The target was a YaeQ family protein from Gammaproteobacteria.

Target sequence: MAQGSQIYHTEIHLADTDNGQYADLQFSTPQHPSETAERLVLRLLAFALLREEGLDFRKGGVSQGEDPDLSVHDLTGQLQHWIEIGTPTEERLQKAARHTPKVTVFTHDGLLRRWKSQHGGQLPVFDGWILCVQADLVEKLQQDLPRRIHWQLTVSGGILYLDTGDGHFSSTVTHCKSDRFPGADDV

Starting binder sequence: DKDEFIEDLMAHFKEIDKEGKLTAKQAKYIKPFLRRVTKGDSPVAKEFLAFLDKAQKRLEEEERRRQ

This is the structural model for those sequences.
């Protein structure tokens, strides 16, 4: 039952100098009733921070959990990048690695601490990348998320600078191989 | 604070320029961000825009010579 989804109209002016991505993005994103504001904010940030040609959100109506949260397909339709939001299971990361040459988990440092505690104080072992922002950023963005989102977003030297019109924010952006990720603080 | 926010970004851009890593494209595309965020009423933003204008012109000339 898809009734009650709230539609967010998003405009992001992106200047990502670390990845060389400069784009004016305009799109609509449904928030399903079961989706938290935290997850929606993470999906929007991932769409910008992992920007590359062919990046798209999971399509509605697909089987439960079979598709990546976000994906990149090349011009021939081959899946090139599997992106998971939050703290995916080890089984899901192994599935992603079997299906794509590149796997990234997009998350924030609060979720990383929780993920580590669920796995004995260390992140799950997988062949891929982690892109992590500060939990404080996500917490602030989710509190007053308007139906029409207008973000001015730049990334430079591992620092994200975001202006929402109503406020301005910064966050570290850590992007490294999963086995070399510095990790979040314990507990 | 908006001025501290812009000062941090300016310091970063000046640093990557000193390292030889700033491109003309980077200098060009950050200017709309600054104009939208500050709406032209920030002395630090004016300083940053002036730096970017000079850097963009210099970097475009350097890129042309390499072509």

All structures and binding changes described here were computed, reflecting how a predictive model rated each variant's interface, and none was measured.

Binding to the target was examined for the F5I+H12N+K25Y design, and the prediction was a large loss relative to the starting binder. In the binder's first helix, Phe5 had packed against target Tyr161, Leu162 and His168, while His12 had hydrogen-bonded to target Ser156 and lain against Gly157. Lys25, in the second helix, had only grazed target Tyr22. The variant could not be placed reliably on the target. Losing the phenyl ring or shortening the hydrogen-bonding side chain could each have weakened the first helix's hold, but the three effects were not separable. The starting binder remained the working design.

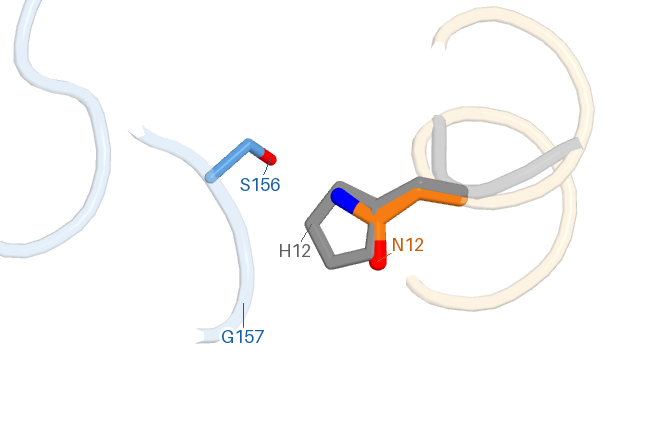
H12N near target Ser156 and Gly157, with the variant overlaid on the earlier design's pose; in close-ups the old side chain is gray, the new one orange and target residues blue. Only one of the repeated predictions is pictured each time, with dashes for its possible hydrogen bonds; only those that persist from model to model count as bonds in the text.

For F5V, the direction of predicted binding was downward. The ring of binder Phe5 had spanned the strand residues Tyr161, Leu162 and His168 of the target, and with valine no dependable binding geometry emerged. Valine is also hydrophobic but is short and branched, which suggested that this surface needed the reach and flat face of a ring. The substitution was dropped.

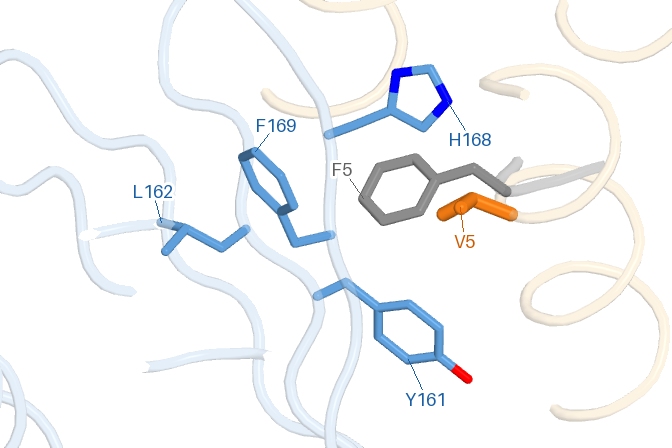
F5V with target Tyr161, Leu162, His168 and Phe169.

The computed verdict on D1S+K25L+P32I was greatly improved binding. At the binder's N terminus, Ser1 kept the backbone hydrogen bond that Asp1 had made to target His168. Leu25 packed against target Tyr22, which lysine had scarcely reached, and binder Ile30 gained contact with target Thr17. Position 32 had no persistent contact with either side chain, although removing a proline may have steadied the second helix. No substitution could be credited individually, and all three entered the working design.

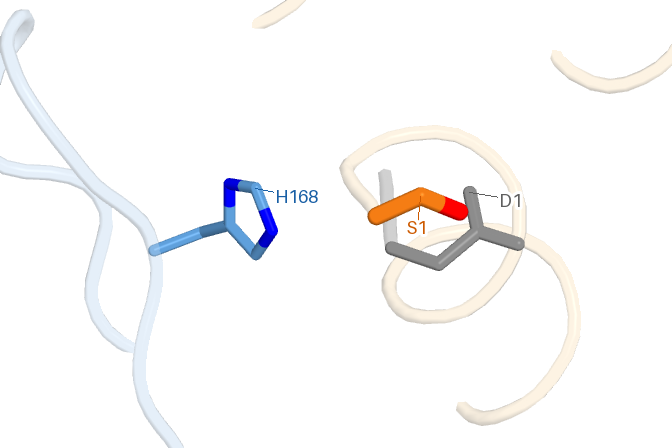
D1S beside target His168.

When L9Y+Q26E+V37N was examined, the modelled result was a large loss of binding against the working design. Binder Leu9 had rested on target Thr154 and Tyr161, Gln26 had hydrogen-bonded to the backbone of target Thr17, and Val37 had packed on target Gln152 and Asp163. The variant's placement was uncertain. Tyrosine may have crowded the first site, glutamate lacks the hydrogen-bond donor of glutamine, and asparagine made a nonpolar contact polar. Any of these might have contributed, and none was kept.

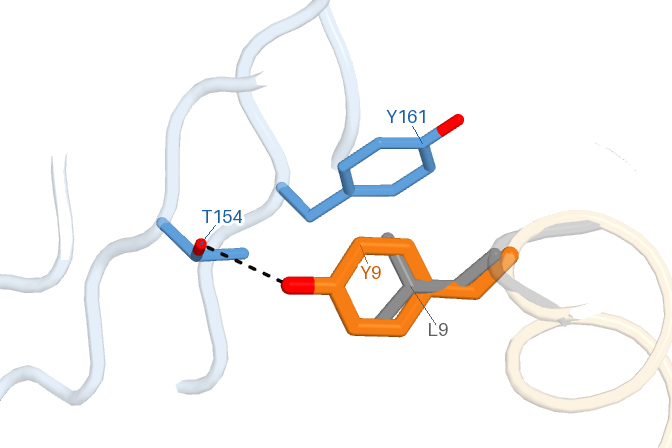
L9Y with target Thr154 and Tyr161.

With Q26R, predicted binding moved sharply downward. Like the glutamine before it, binder Arg26 packed against the target's loop residue Thr17 and hydrogen-bonded to its backbone, so the contacts did not explain the loss. The longer, positively charged side chain may have been harder to accommodate beside this loop. Gln26 was retained.

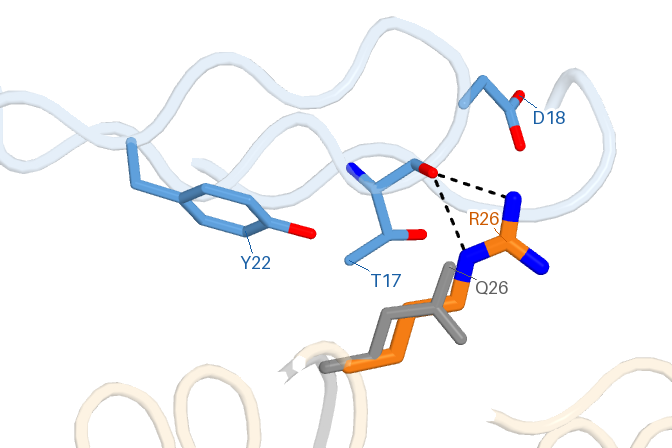
Q26R with target Thr17, Asp18 and Tyr22.

The verdict on F13Y+Y29F+R36Q was much weaker predicted binding. Binder Phe13 had packed on target Thr17 and Ser156, and Tyr29 on target Tyr22. Binder Arg36 had hydrogen-bonded to target His13, lain against Gln152 and formed a salt bridge with Asp24. No trustworthy complex was obtained for the variant. Glutamine could not form that salt bridge, but a hydroxyl was also added at position 13 and removed at position 29, leaving the cause unresolved. The working design was unchanged.

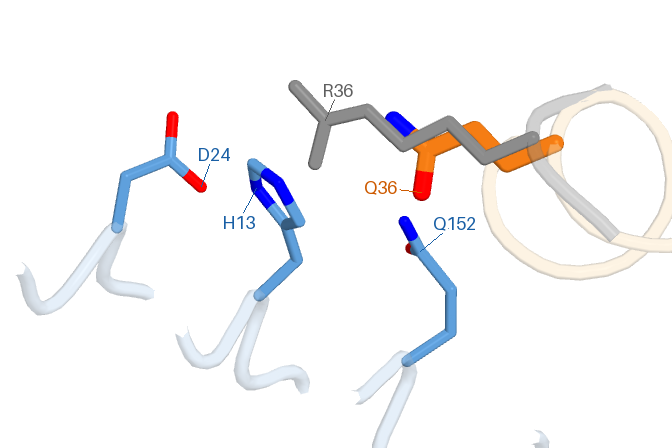
R36Q with target His13, Asp24 and Gln152.

Binding was next modelled for Y29L, and the result was a gain over the working design. Whereas Tyr29 in the binder's second helix had touched only target Tyr22, leucine packed against Thr17, Gly20, Gln21 and Tyr22. Binder Leu25 shifted from target Tyr22 to Gly20, binder Ile32 came into contact with Tyr22, and binder His12 reached target Tyr161. The compact, branched side chain probably let the helix settle more closely onto the target, particularly where Gly20 left the strand's backbone exposed. Y29L was carried forward.

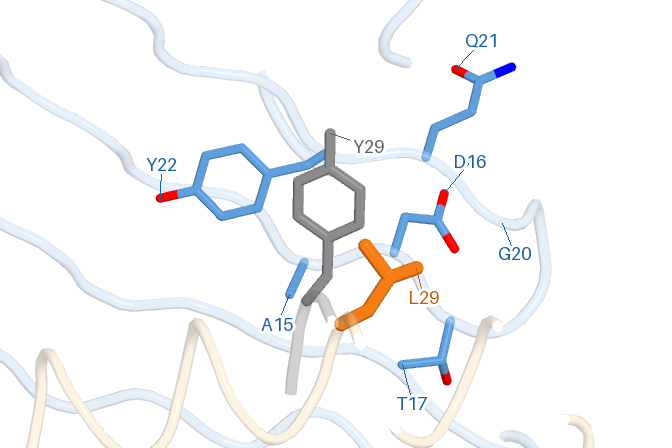
Y29L with target Ala15, Asp16, Thr17, Gly20, Gln21 and Tyr22.

For I16M, the computed trend in binding was steeply downward. Methionine, in the binder's first helix, packed against target Ser156, which isoleucine had only brushed. However, binder His12 lost its hydrogen bond to that serine, and binder Leu25 and Leu29 lost contact with target Gly20 and Gln21, respectively. In this sequence, the new contact seemed to come at the expense of more useful ones on both helices. Ile16 stayed in the working design.

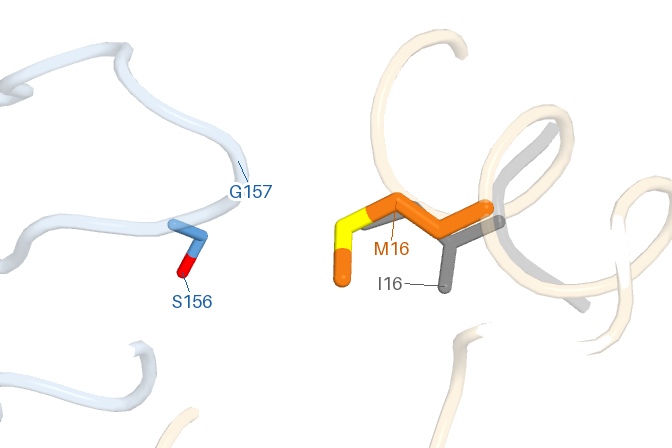
I16M with target Ser156 and Gly157.

S1H+L29N+R36Y was judged likely to bind far more weakly. Binder Ser1 had by then been only marginally in contact with target His168, but Leu29 had covered the patch from target Thr17 to Tyr22, and Arg36 had hydrogen-bonded to target His13 and Tyr22. The variant had no well-defined position on the target. Asparagine resembles leucine in shape but is costly to bury without hydrogen-bond partners, making it a plausible, unproven cause. The design was set aside.

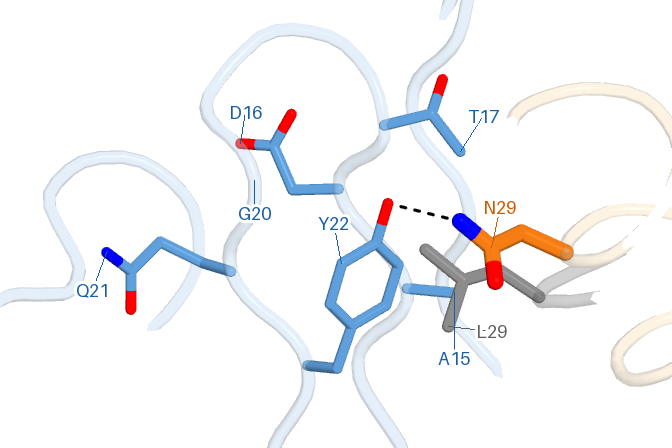
L29N with target Ala15, Asp16, Thr17, Gly20, Gln21 and Tyr22.

Examination of L9V+I16M+R36G gave a predicted gain in binding over the working design. Binder Val9 kept leucine's contact with target Tyr161, and Met16 only skimmed target Ser156. Binder Gly36 gave up arginine's hydrogen bonds to target His13 and Tyr22 and retained just a glancing contact with Gln152. These contacts did not account for the improvement, though they indicated that the arginine's bonds were dispensable here. Because I16M alone had been strongly unfavorable, its effect appeared to depend on the accompanying substitutions, perhaps through room freed by the smaller side chains. All three were adopted.

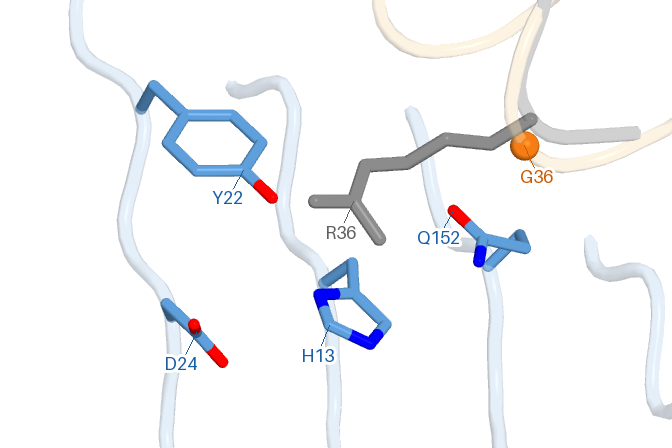
R36G with target His13, Tyr22, Asp24 and Gln152.

For E7A+A45G+L49Q, predicted binding moved in neither direction appreciably. Position 7 lay in the binder's first helix and positions 45 and 49 in its third, and none made lasting contact with the target before or after substitution. This probably explained the tolerance, and the working design was left as it was.

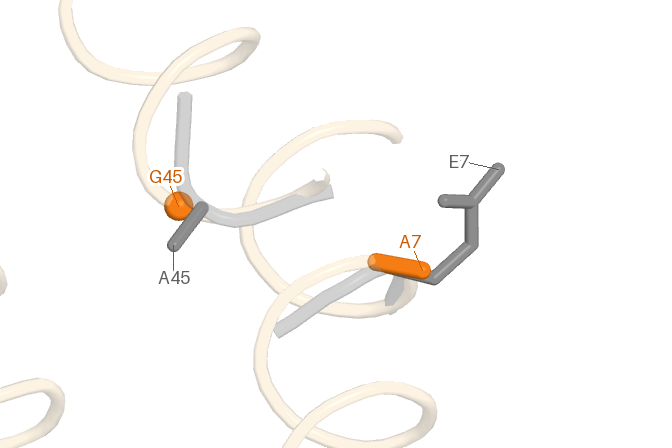
E7A and A45G, with no target residue near enough to be drawn.

The computed verdict on K2H+F13H+L29M was severely reduced binding. All three binder positions had been in contact with the target: Lys2 with His168, Phe13 with Thr17 and Ser156, and Leu29 with Thr17 and Gly20 through Tyr22. The variant could not be positioned with confidence. Histidine is smaller and more polar than phenylalanine, and methionine lacks leucine's branched shape, so the packing may have loosened at several points. The substitutions were discarded.

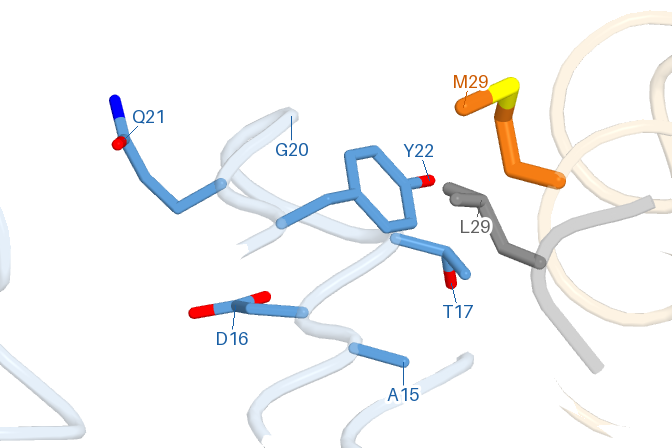
L29M with target Ala15, Asp16, Thr17, Gly20, Gln21 and Tyr22.

Binding was modelled for V9Y+L25Y+Q26R, with a large loss relative to the working design as the result. Binder Val9 had packed on target Tyr161, Leu25 on Gly20 and Gln26 on Thr17, whereas the variant yielded no reliable arrangement. Q26R had already been strongly unfavorable alone and might have sufficed. Tyrosine at position 9 or 25 had also appeared in earlier unfavorable designs, consistent with crowding, but never in isolation. None was carried forward.

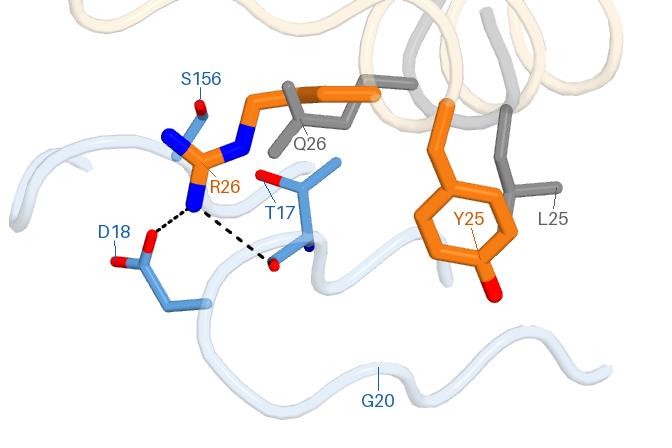
Q26R and L25Y with target Thr17, Asp18, Gly20 and Ser156.

With I30A+A45G+K46Q, computed binding stayed roughly level. Ile30, in the binder's second helix, had packed on target Thr17 and Thr154, while alanine kept only a faint contact with Thr17. Binder positions 45 and 46 remained out of steady contact. Ile30 therefore seemed to contribute less than its location suggested, perhaps because neighboring side chains held the helix in place. The working design was kept.

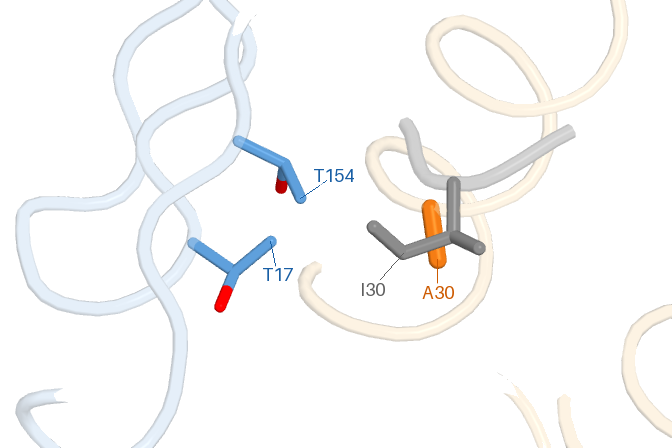
I30A with target Thr17 and Thr154.

The verdict on D8E+T23N+G40P was essentially unchanged predicted binding. Asp8, in the binder's first helix, had hardly reached target Tyr161, whereas the longer glutamate packed against it and hydrogen-bonded to target Ser170. The binder's loop positions 23 and 40 made no stable contacts in either form. The added hydrogen bond brought no evident benefit, possibly because water competes well for such groups, and the design was not adopted.

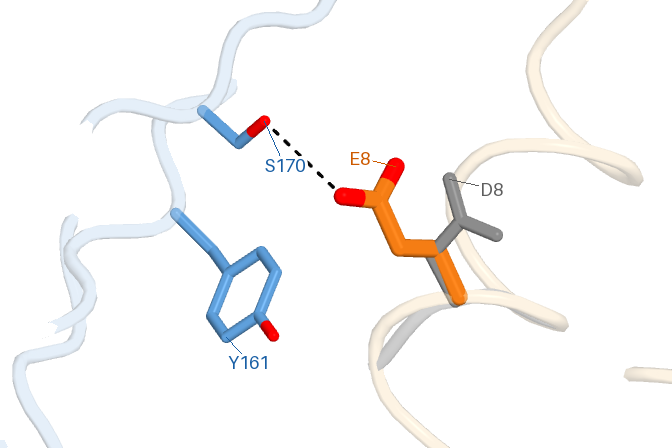
D8E with target Tyr161 and Ser170.

For F13N+G36W+V37N, the binding prediction was a large loss against the working design. Binder Phe13 had lain against target Thr17 and Ser156, Val37 against Gln152 and Asp163, and Gly36 just within reach of Gln152. The variant's binding mode was left uncertain. Two hydrophobic side chains became polar, and a bulky indole was placed where there had been no side chain, so lost packing and crowding were both possible. The working design stood.

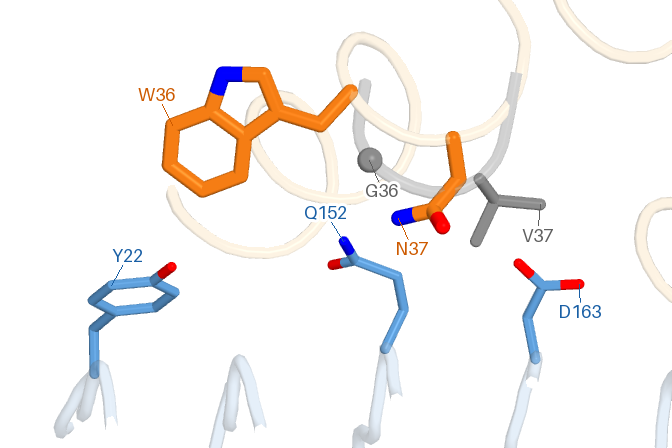
V37N and G36W with target Tyr22, Gln152 and Asp163, the variant overlaid on the earlier design's pose.

T23N alone shifted predicted binding neither up nor down to any clear degree. This position, in the loop before the binder's second helix, had no sustained target contact as threonine or asparagine. An exchange of small polar residues there was apparently neutral, and Thr23 was kept.

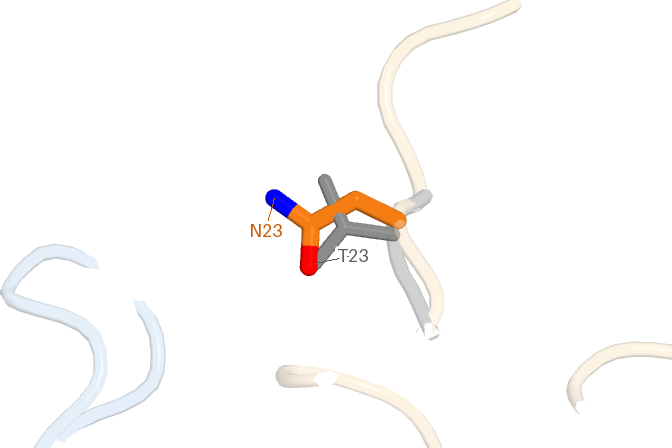
T23N, with no target residue close enough to be shown.

The modelled verdict on L25V was little change in binding. Binder Val25 packed against target Gly20 just as leucine had, suggesting that a smaller aliphatic side chain was enough to cover this spot. Leu25 remained in the working design.

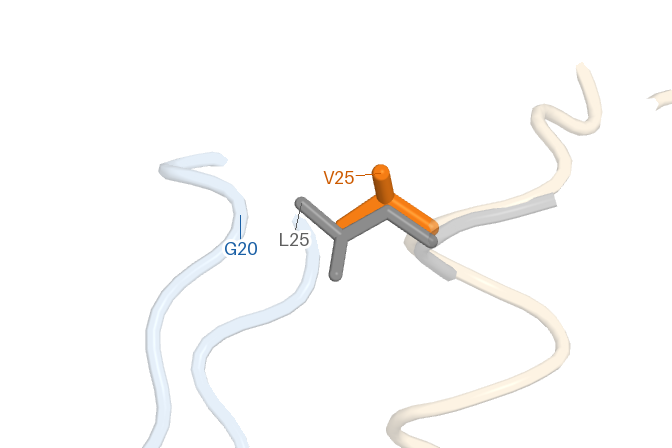
L25V beside target Gly20.

The best design overall carried D1S+L9V+I16M+K25L+Y29L+P32I+R36G. It was predicted to bind far better than the starting binder, with a confidently modelled interface.

Final binder sequence: SKDEFIEDVMAHFKEMDKEGKLTALQAKLIKIFLRGVTKGDSPVAKEFLAFLDKAQKRLEEEERRRQ

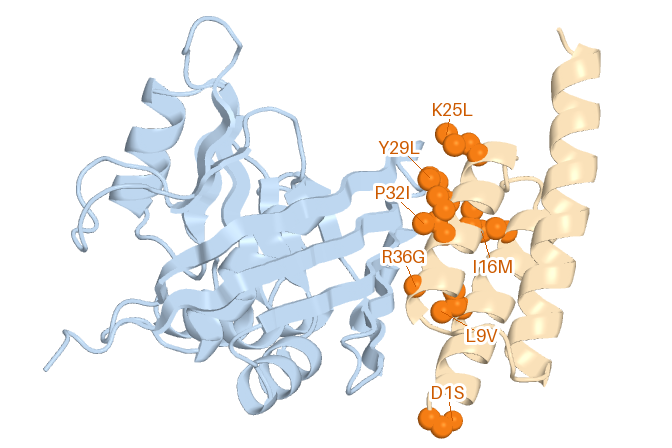
The final complex, with the target in pale blue, the binder in pale orange and the side chains that differ from the start as orange spheres.

The predictions favored two binder helices laid across the target's strands, using mostly hydrophobic side chains and a few hydrogen bonds. On the first helix, they favored the ring of Phe5 over target Tyr161 through Asp163 and His168, an aliphatic residue at position 9 against Tyr161, His12 hydrogen-bonded to Ser156, and Phe13 between Thr17 and Ser156. On the second, they favored leucine or valine at position 25 over target Gly20, Gln26 bonded to the Thr17 backbone, and Leu29 on the patch from Thr17 to Tyr22. Binder Ile32 on target Tyr22, Phe33 on Gln152 through Thr154, and Val37 on Gln152 and Asp163 extended this surface, although Phe33 was never varied. Position 30 tolerated alanine, and position 36 needed no side chain in the final sequence.

The substitutions most clearly disfavored by the predictions were F5V, Q26R and, when made alone, I16M. Tyrosine at position 9 or 25, replacements for Phe13, and asparagine at position 12, 29 or 37 also appeared best avoided, though that evidence came only from combined substitutions. The changes tried in the binder's third helix and connecting loops offered no predicted advantage.